Scientist: The target is erythropoietin from Clupeocephala, possibly just one domain of it: MLQKTGRGLLALLLIVLEWTRPGLPTPLRPICDLRVLDHFIKEARDAEVAMKSCREGCSLSDSVTVPQTTVDFDVWEKKNALEQAQEVQSGLWLLQQALSLLRTSVTNTAMHSHIDNSIRNLLSINAVLRSLNIQEYTPPASTAGLEGTWRVSSATDLLQVHVNFLRGKVRLLLLDAQACQQDVS

The starting design is a 94-residue minibinder: MSEKSPEERELLEEAAEKIEHLARVYAASGRAEEGIEEIEEAFEELEERLRERGIEEAAERASALGVRFPALFEIAVENGNIEGFIRRLRRRLQ

Predicted complex (target, then binder):
Amino acid sequence: MLQKTGRGLLALLLIVLEWTRPGLPTPLRPICDLRVLDHFIKEARDAEVAMKSCREGCSLSDSVTVPQTTVDFDVWEKKNALEQAQEVQSGLWLLQQALSLLRTSVTNTAMHSHIDNSIRNLLSINAVLRSLNIQEYTPPASTAGLEGTWRVSSATDLLQVHVNFLRGKVRLLLLDAQACQQDVS
Amino acid sequence: MSEKSPEERELLEEAAEKIEHLARVYAASGRAEEGIEEIEEAFEELEERLRERGIEEAAERASALGVRFPALFEIAVENGNIEGFIRRLRRRLQ
């Protein structure tokens, strides 16, 4: 207690230098280090590759709604931070619903771990977004009629959309996150 | 940094021209991975040249941009939007 005042300040300084104090200009290094997202992208790609090789038990039982994956920087930059986060979180929710249907549709047990990993990784991305103090997204009651979405009916196309959404808009949101930018203007 | 020295402006412009050229060449040739590495190296060179001149605030910005812009280039190639990448690059190196 008595000597810990000085040690507490040193511990806080070390934590601040690395990643933990909210509101400091220093970026949160583990959250802002995209290697975790890169790993999730690799696992999504592995799932897509495995699905392309699957000959039996790998059908999607119904078409699913997926987000648009294309990135237009001019359009993106005109959105405020809330709109950017909402777009990404909406897409993550759509992919979570779609992958959950895929999981119940696929009978090939070798694919189950790939799909389960992908679902778990989407939950981890949501946790990262919460730690960046991005406003929580309230999902709609259904996927029907959502703007900026489209439908796919093949498992391979779904997994390709999943890869492309992580590589594009999720990565862009994290690159542009205010807590992650080091701009010494 | 509202007013840049002529030396800093020259270094930033040289880097912007080099990186723009790299982005167009590697996107057009389908060699994005090599382009990512070349763009990373170009930002490292800019940072080093700025530090050699004592322009530390600009060097810090170049360091931060060197983390982000190679990833933005990859996104731009995947989406066929190199002109958007270049506009963003030029804005940040002004």

Where do they meet?

Colleague: The site on the target includes the stretch from T69 to E77, which passes from loop into helix, and a helical face bearing R167, R171, L172, L175 and D176. The binder's third helix lies against it, while its fourth supplies arginines that pair with target acids. All the structures and outcomes here are computed, and none is measured.

Scientist: Take L to I at position 72, in the binder's third helix. The leucine rests against target F73 and L175.

Colleague: The modelled interface improves, and this variant becomes the incumbent, the best design so far. Isoleucine keeps F73 but lets go of L175, while binder R92 gains a salt bridge to target E77. That bridge may help, but the local contacts don't explain the gain.

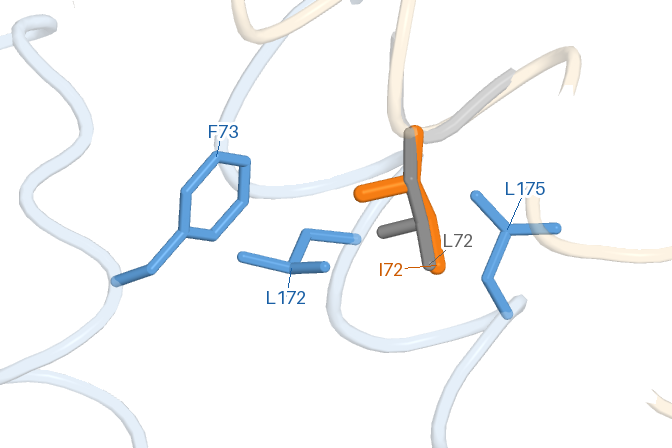
L to I at binder position 72 near target F73, L172 and L175, with the old side chain gray, the new one orange and target residues blue. Here and below, any dashes link polar atoms that lie close in one sampled model; the discussion ignores those that don't recur across predictions.

Scientist: What about I to Y at position 72 with N to R at position 81? The isoleucine touches target F73, and the asparagine, in a binder loop, hydrogen-bonds to the backbone of target V71.

Colleague: Again the modelled interface improves, so both mutations carry forward. Tyrosine contacts target F73, L172 and L175 and hydrogen-bonds to D176. Arginine forms a salt bridge with target D72, though binder R92 loses its bridge. A ring with a polar tip seems suited to a greasy patch edged by an acid, but neither mutation can take sole credit.

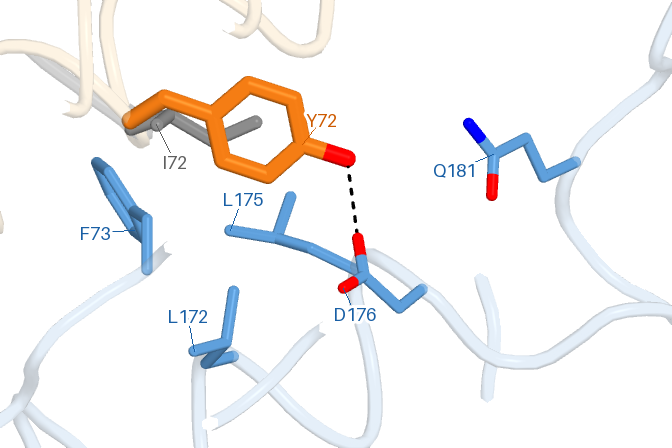
I to Y at binder position 72, with target F73, L172, L175 and D176.

Scientist: Binder A76, in the third helix, sits against target F73. What does A to I at position 76 do?

Colleague: The modelled interface deteriorates sharply. Isoleucine still touches target F73, but binder I75 loses that ring, and binder N79 changes how it bonds to target V71. The branched side chain probably crowds its neighbours out of place.

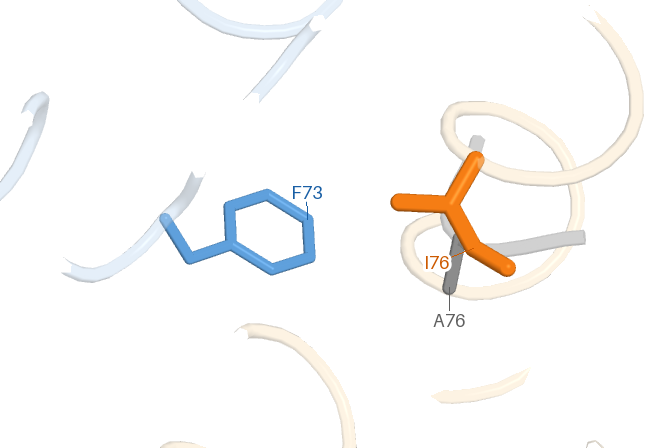
A to I at binder position 76, beside target F73.

Scientist: And A to L at position 76, replacing that same alanine against target F73?

Colleague: Here too the deterioration is large, and no reliable arrangement of the complex emerges. Since both larger side chains fare badly, space is the likely constraint.

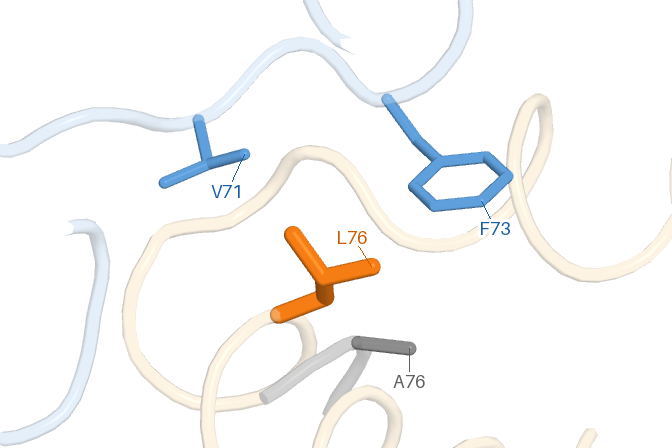
A to L at binder position 76, with target V71 and F73.

Scientist: Suppose R to K at position 61 accompanies A to L at position 76. The arginine, also in the third helix, only grazes target V184, and the alanine meets target F73.

Colleague: The modelled interface deteriorates severely, leaving the binder's placement uncertain. The leucine does that alone, so all we learn about the lysine is that it offers no rescue.

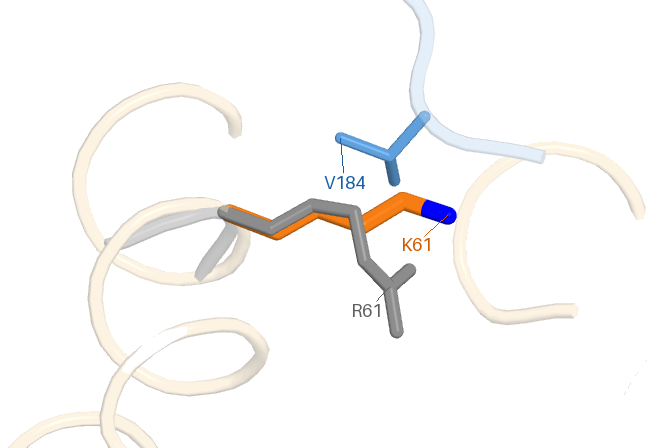
R to K at binder position 61 near target V184, with the variant laid onto the earlier design's pose.

Scientist: Consider Y to H at position 72. The tyrosine lies on target F73, L172 and L175 and hydrogen-bonds to D176.

Colleague: The modelled interface deteriorates, and tyrosine stays. Histidine retains target F73, L175 and the bond to D176, but misses L172. Its smaller, more polar ring probably covers the patch less well, so the hydrogen bond seems to be only part of tyrosine's value.

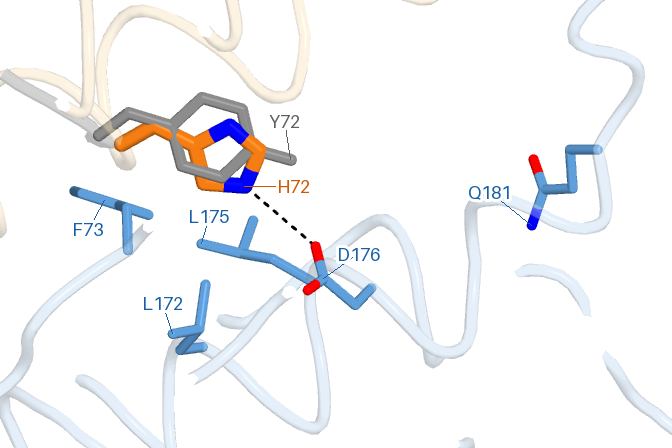
Y to H at binder position 72, with target F73, L172, L175 and D176.

Scientist: How about I to V at position 75? That third-helix isoleucine nestles among target V71, F73, R171 and L172.

Colleague: Trimming one carbon makes the modelled interface deteriorate substantially. Valine keeps the other neighbours but no longer reaches target L172, and binder R81 loses its salt bridge to target D72. The pocket apparently needs isoleucine's full length.

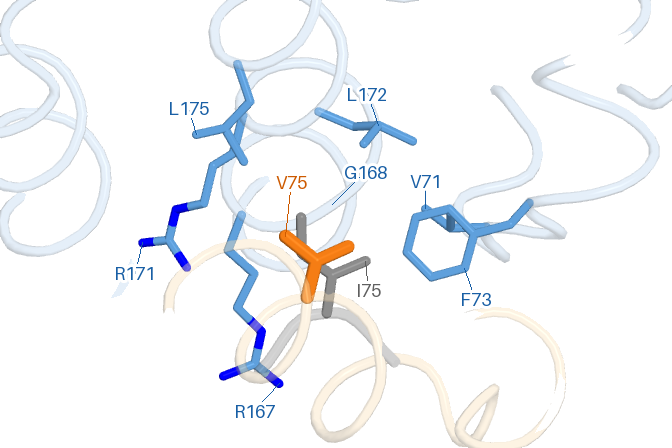
I to V at binder position 75, among target V71, F73, R171 and L172.

Scientist: Then there is N to F at position 79, at the end of that helix. The asparagine touches target T70 and V71 and hydrogen-bonds to the V71 backbone.

Colleague: This variant improves the modelled interface and takes over as incumbent. Phenylalanine gives up the hydrogen bond but stretches from target T70 and V71 across to R167 and G168. Glycine has no side chain, which plausibly leaves room for a ring. Binder R81 also picks up target F73 and the V71 backbone, and binder R92 regains target E77.

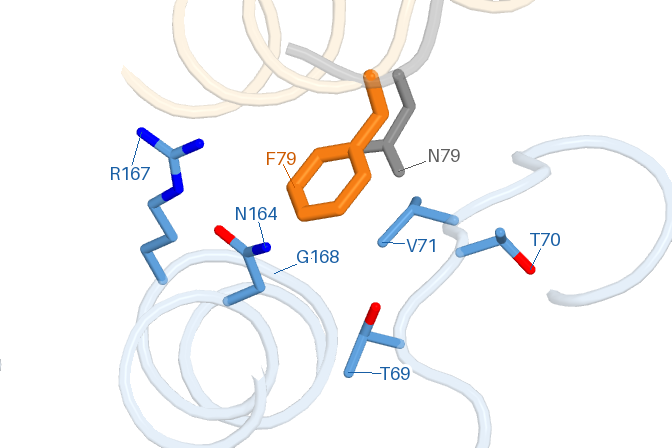
N to F at binder position 79, with target T70, V71, R167 and G168.

Scientist: What follows from F to Q at position 79, where the ring spans target T70, V71, R167 and G168?

Colleague: A large deterioration of the modelled interface. Glutamine stays by target T70 and V71 and hydrogen-bonds to the T69 and V71 backbone, but leaves R167 and G168. Binder R81 also loses target F73. The polar bonds apparently cannot repay the lost packing.

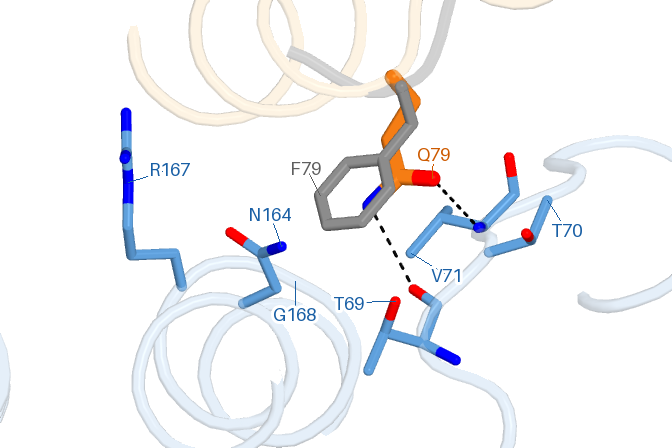
F to Q at binder position 79, with target T69, T70, V71, R167 and G168.

Scientist: Take Y to E at position 72 with F to Y at position 79. The tyrosine covers target F73, L172 and L175 and bonds to D176, while the phenylalanine links the target's loop to R167 and G168.

Colleague: The modelled interface deteriorates badly, with no dependable pose. Glutamate would put a negative charge on a hydrophobic patch beside target D176, and the added hydroxyl at 79 might not fit. Either could be responsible.

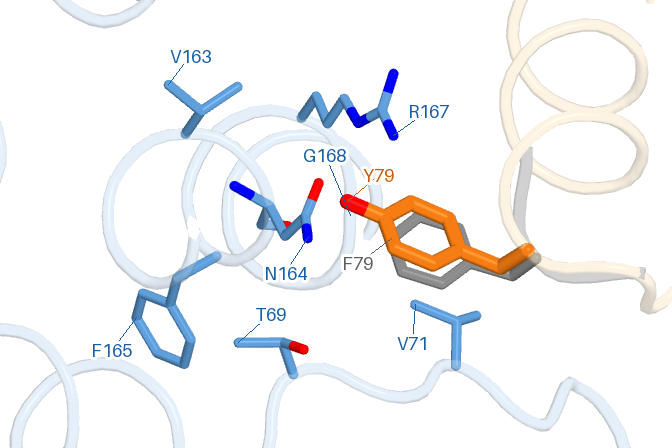
F to Y at binder position 79 near target V71, N164, R167 and G168, with the variant laid onto the earlier design's pose.

Scientist: What of E to N at position 74 with E to W at position 78? On the third helix, binder E74 forms a salt bridge with target R171, and binder E78 with both R167 and R171.

Colleague: For this pair the deterioration is steep, and the prediction cannot settle the binder in place. Both target arginines lose their acidic partners, a plausible cause, although tryptophan's bulk could also matter. The separate effects are unknown.

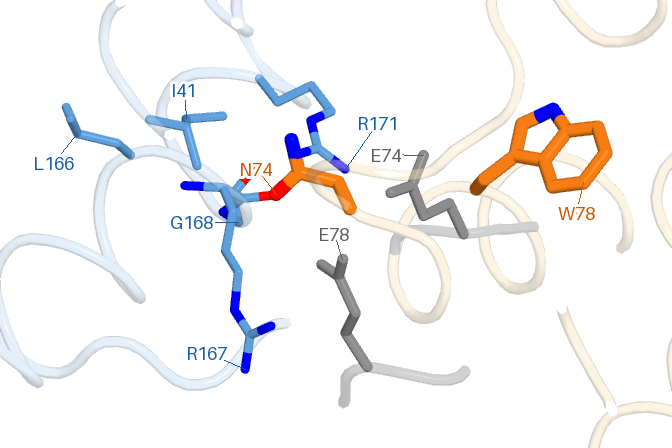
E to N at binder position 74 and E to W at position 78 near target R167 and R171, with the variant laid onto the earlier design's pose.

Scientist: And A to N at position 71? That third-helix alanine rests on target L175.

Colleague: The modelled interface deteriorates greatly, and no trustworthy pose remains. A larger, polar group probably sits poorly against leucine, and asparagine also favors helices less than alanine does.

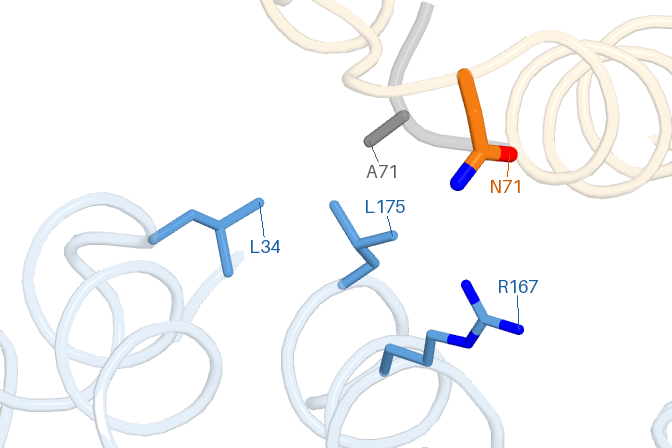
A to N at binder position 71 near target L175, with the variant laid onto the earlier design's pose.

Scientist: Now A to G at position 64 with R to D at position 81. The third-helix alanine has no consistent target contact. The loop arginine touches target D72 and F73 and hydrogen-bonds to the V71 backbone.

Colleague: Together they improve the modelled interface, giving a new incumbent. Glycine likewise has no lasting contact, while aspartate touches target F73 and hydrogen-bonds to its backbone. That bond may help, yet the aspartate sits near the like charge of target D72, and binder A76 and R88 lose packing against target F73 and E77, respectively. The contacts leave the gain unexplained, and neither mutation is tested alone.

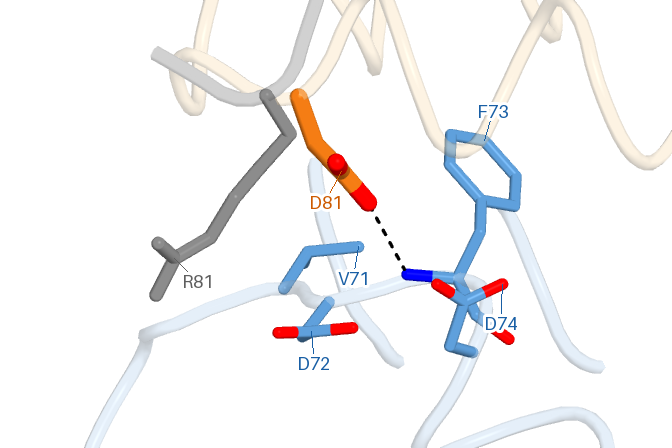
R to D at binder position 81, with target V71, D72, F73 and D74.

Scientist: In this incumbent, binder F79 contacts target T70, V71, N164, R167 and G168. What does F to N at position 79 do?

Colleague: Restoring the original residue makes the modelled interface deteriorate. Asparagine recovers its backbone hydrogen bond but touches only target V71. As with glutamine, the likely cost is losing the reach to the target's helix.

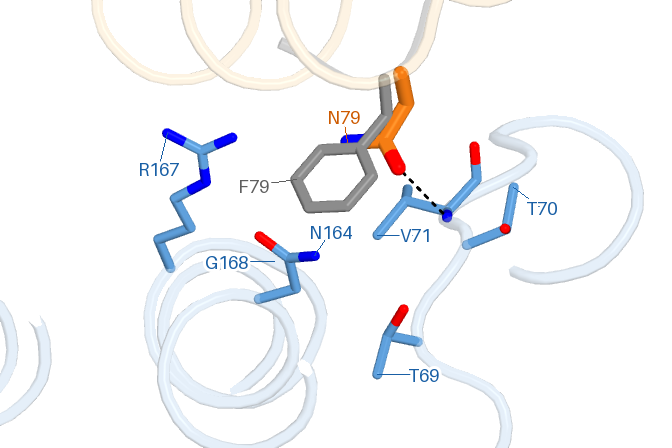
F to N at binder position 79, with target T70, V71, N164, R167 and G168.

Scientist: What about I to E at position 75 with E to D at position 78? The isoleucine sits among target V71, F73, R171 and L172, and the glutamate pairs with target R167 and R171.

Colleague: The modelled interface deteriorates heavily, and the binder has no convincing placement. Burying a charge in that pocket is probably costly, and the shorter aspartate may struggle to reach the arginines, but this variant cannot separate the two.

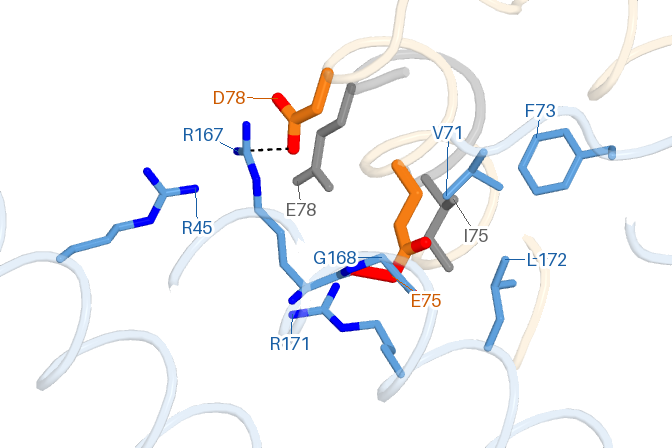
I to E at binder position 75 and E to D at position 78 near target V71, F73, R167, R171 and L172, with the variant laid onto the earlier design's pose.

Scientist: Which design comes out best overall?

Colleague: The one carrying G64, Y72, F79 and D81. Its modelled interface is greatly improved over the start and is predicted with confidence. Its sequence is: MSEKSPEERELLEEAAEKIEHLARVYAASGRAEEGIEEIEEAFEELEERLRERGIEEAAERASGLGVRFPAYFEIAVEFGDIEGFIRRLRRRLQ

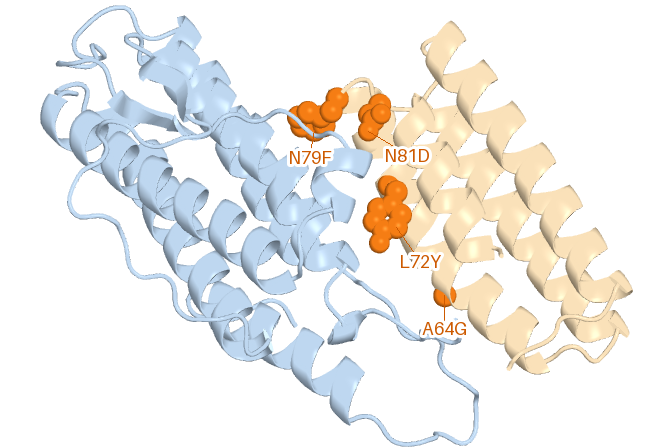
The final complex, with the target pale blue, the binder pale orange and side chains that differ from the start as orange spheres.

Scientist: So what does this target want from a binder?

Colleague: The predictions favor a hydrophobic core on the binder's third helix: isoleucine at 75 reaching target L172, tyrosine at 72 covering target F73, L172 and L175 while bonding to D176, and phenylalanine at 79 spanning the target's loop and helix. They favor small alanines at 71 and 76.

Around that core, the best design keeps glutamates at 74 and 78 facing target R167 and R171, and arginines at 87, 88 and 91 facing target D74, E77 and D176, though those binder arginines are never varied. Its G64 and D81 are supported only as a pair.

The predictions argue against bulk at 76, a shorter side chain at 75, and polar replacements at 71, 72 or 79, even where a hydrogen bond is kept or gained. Less certainly, since those mutations come in pairs, they also argue against putting acids in the core or removing the glutamates that meet the target's arginines.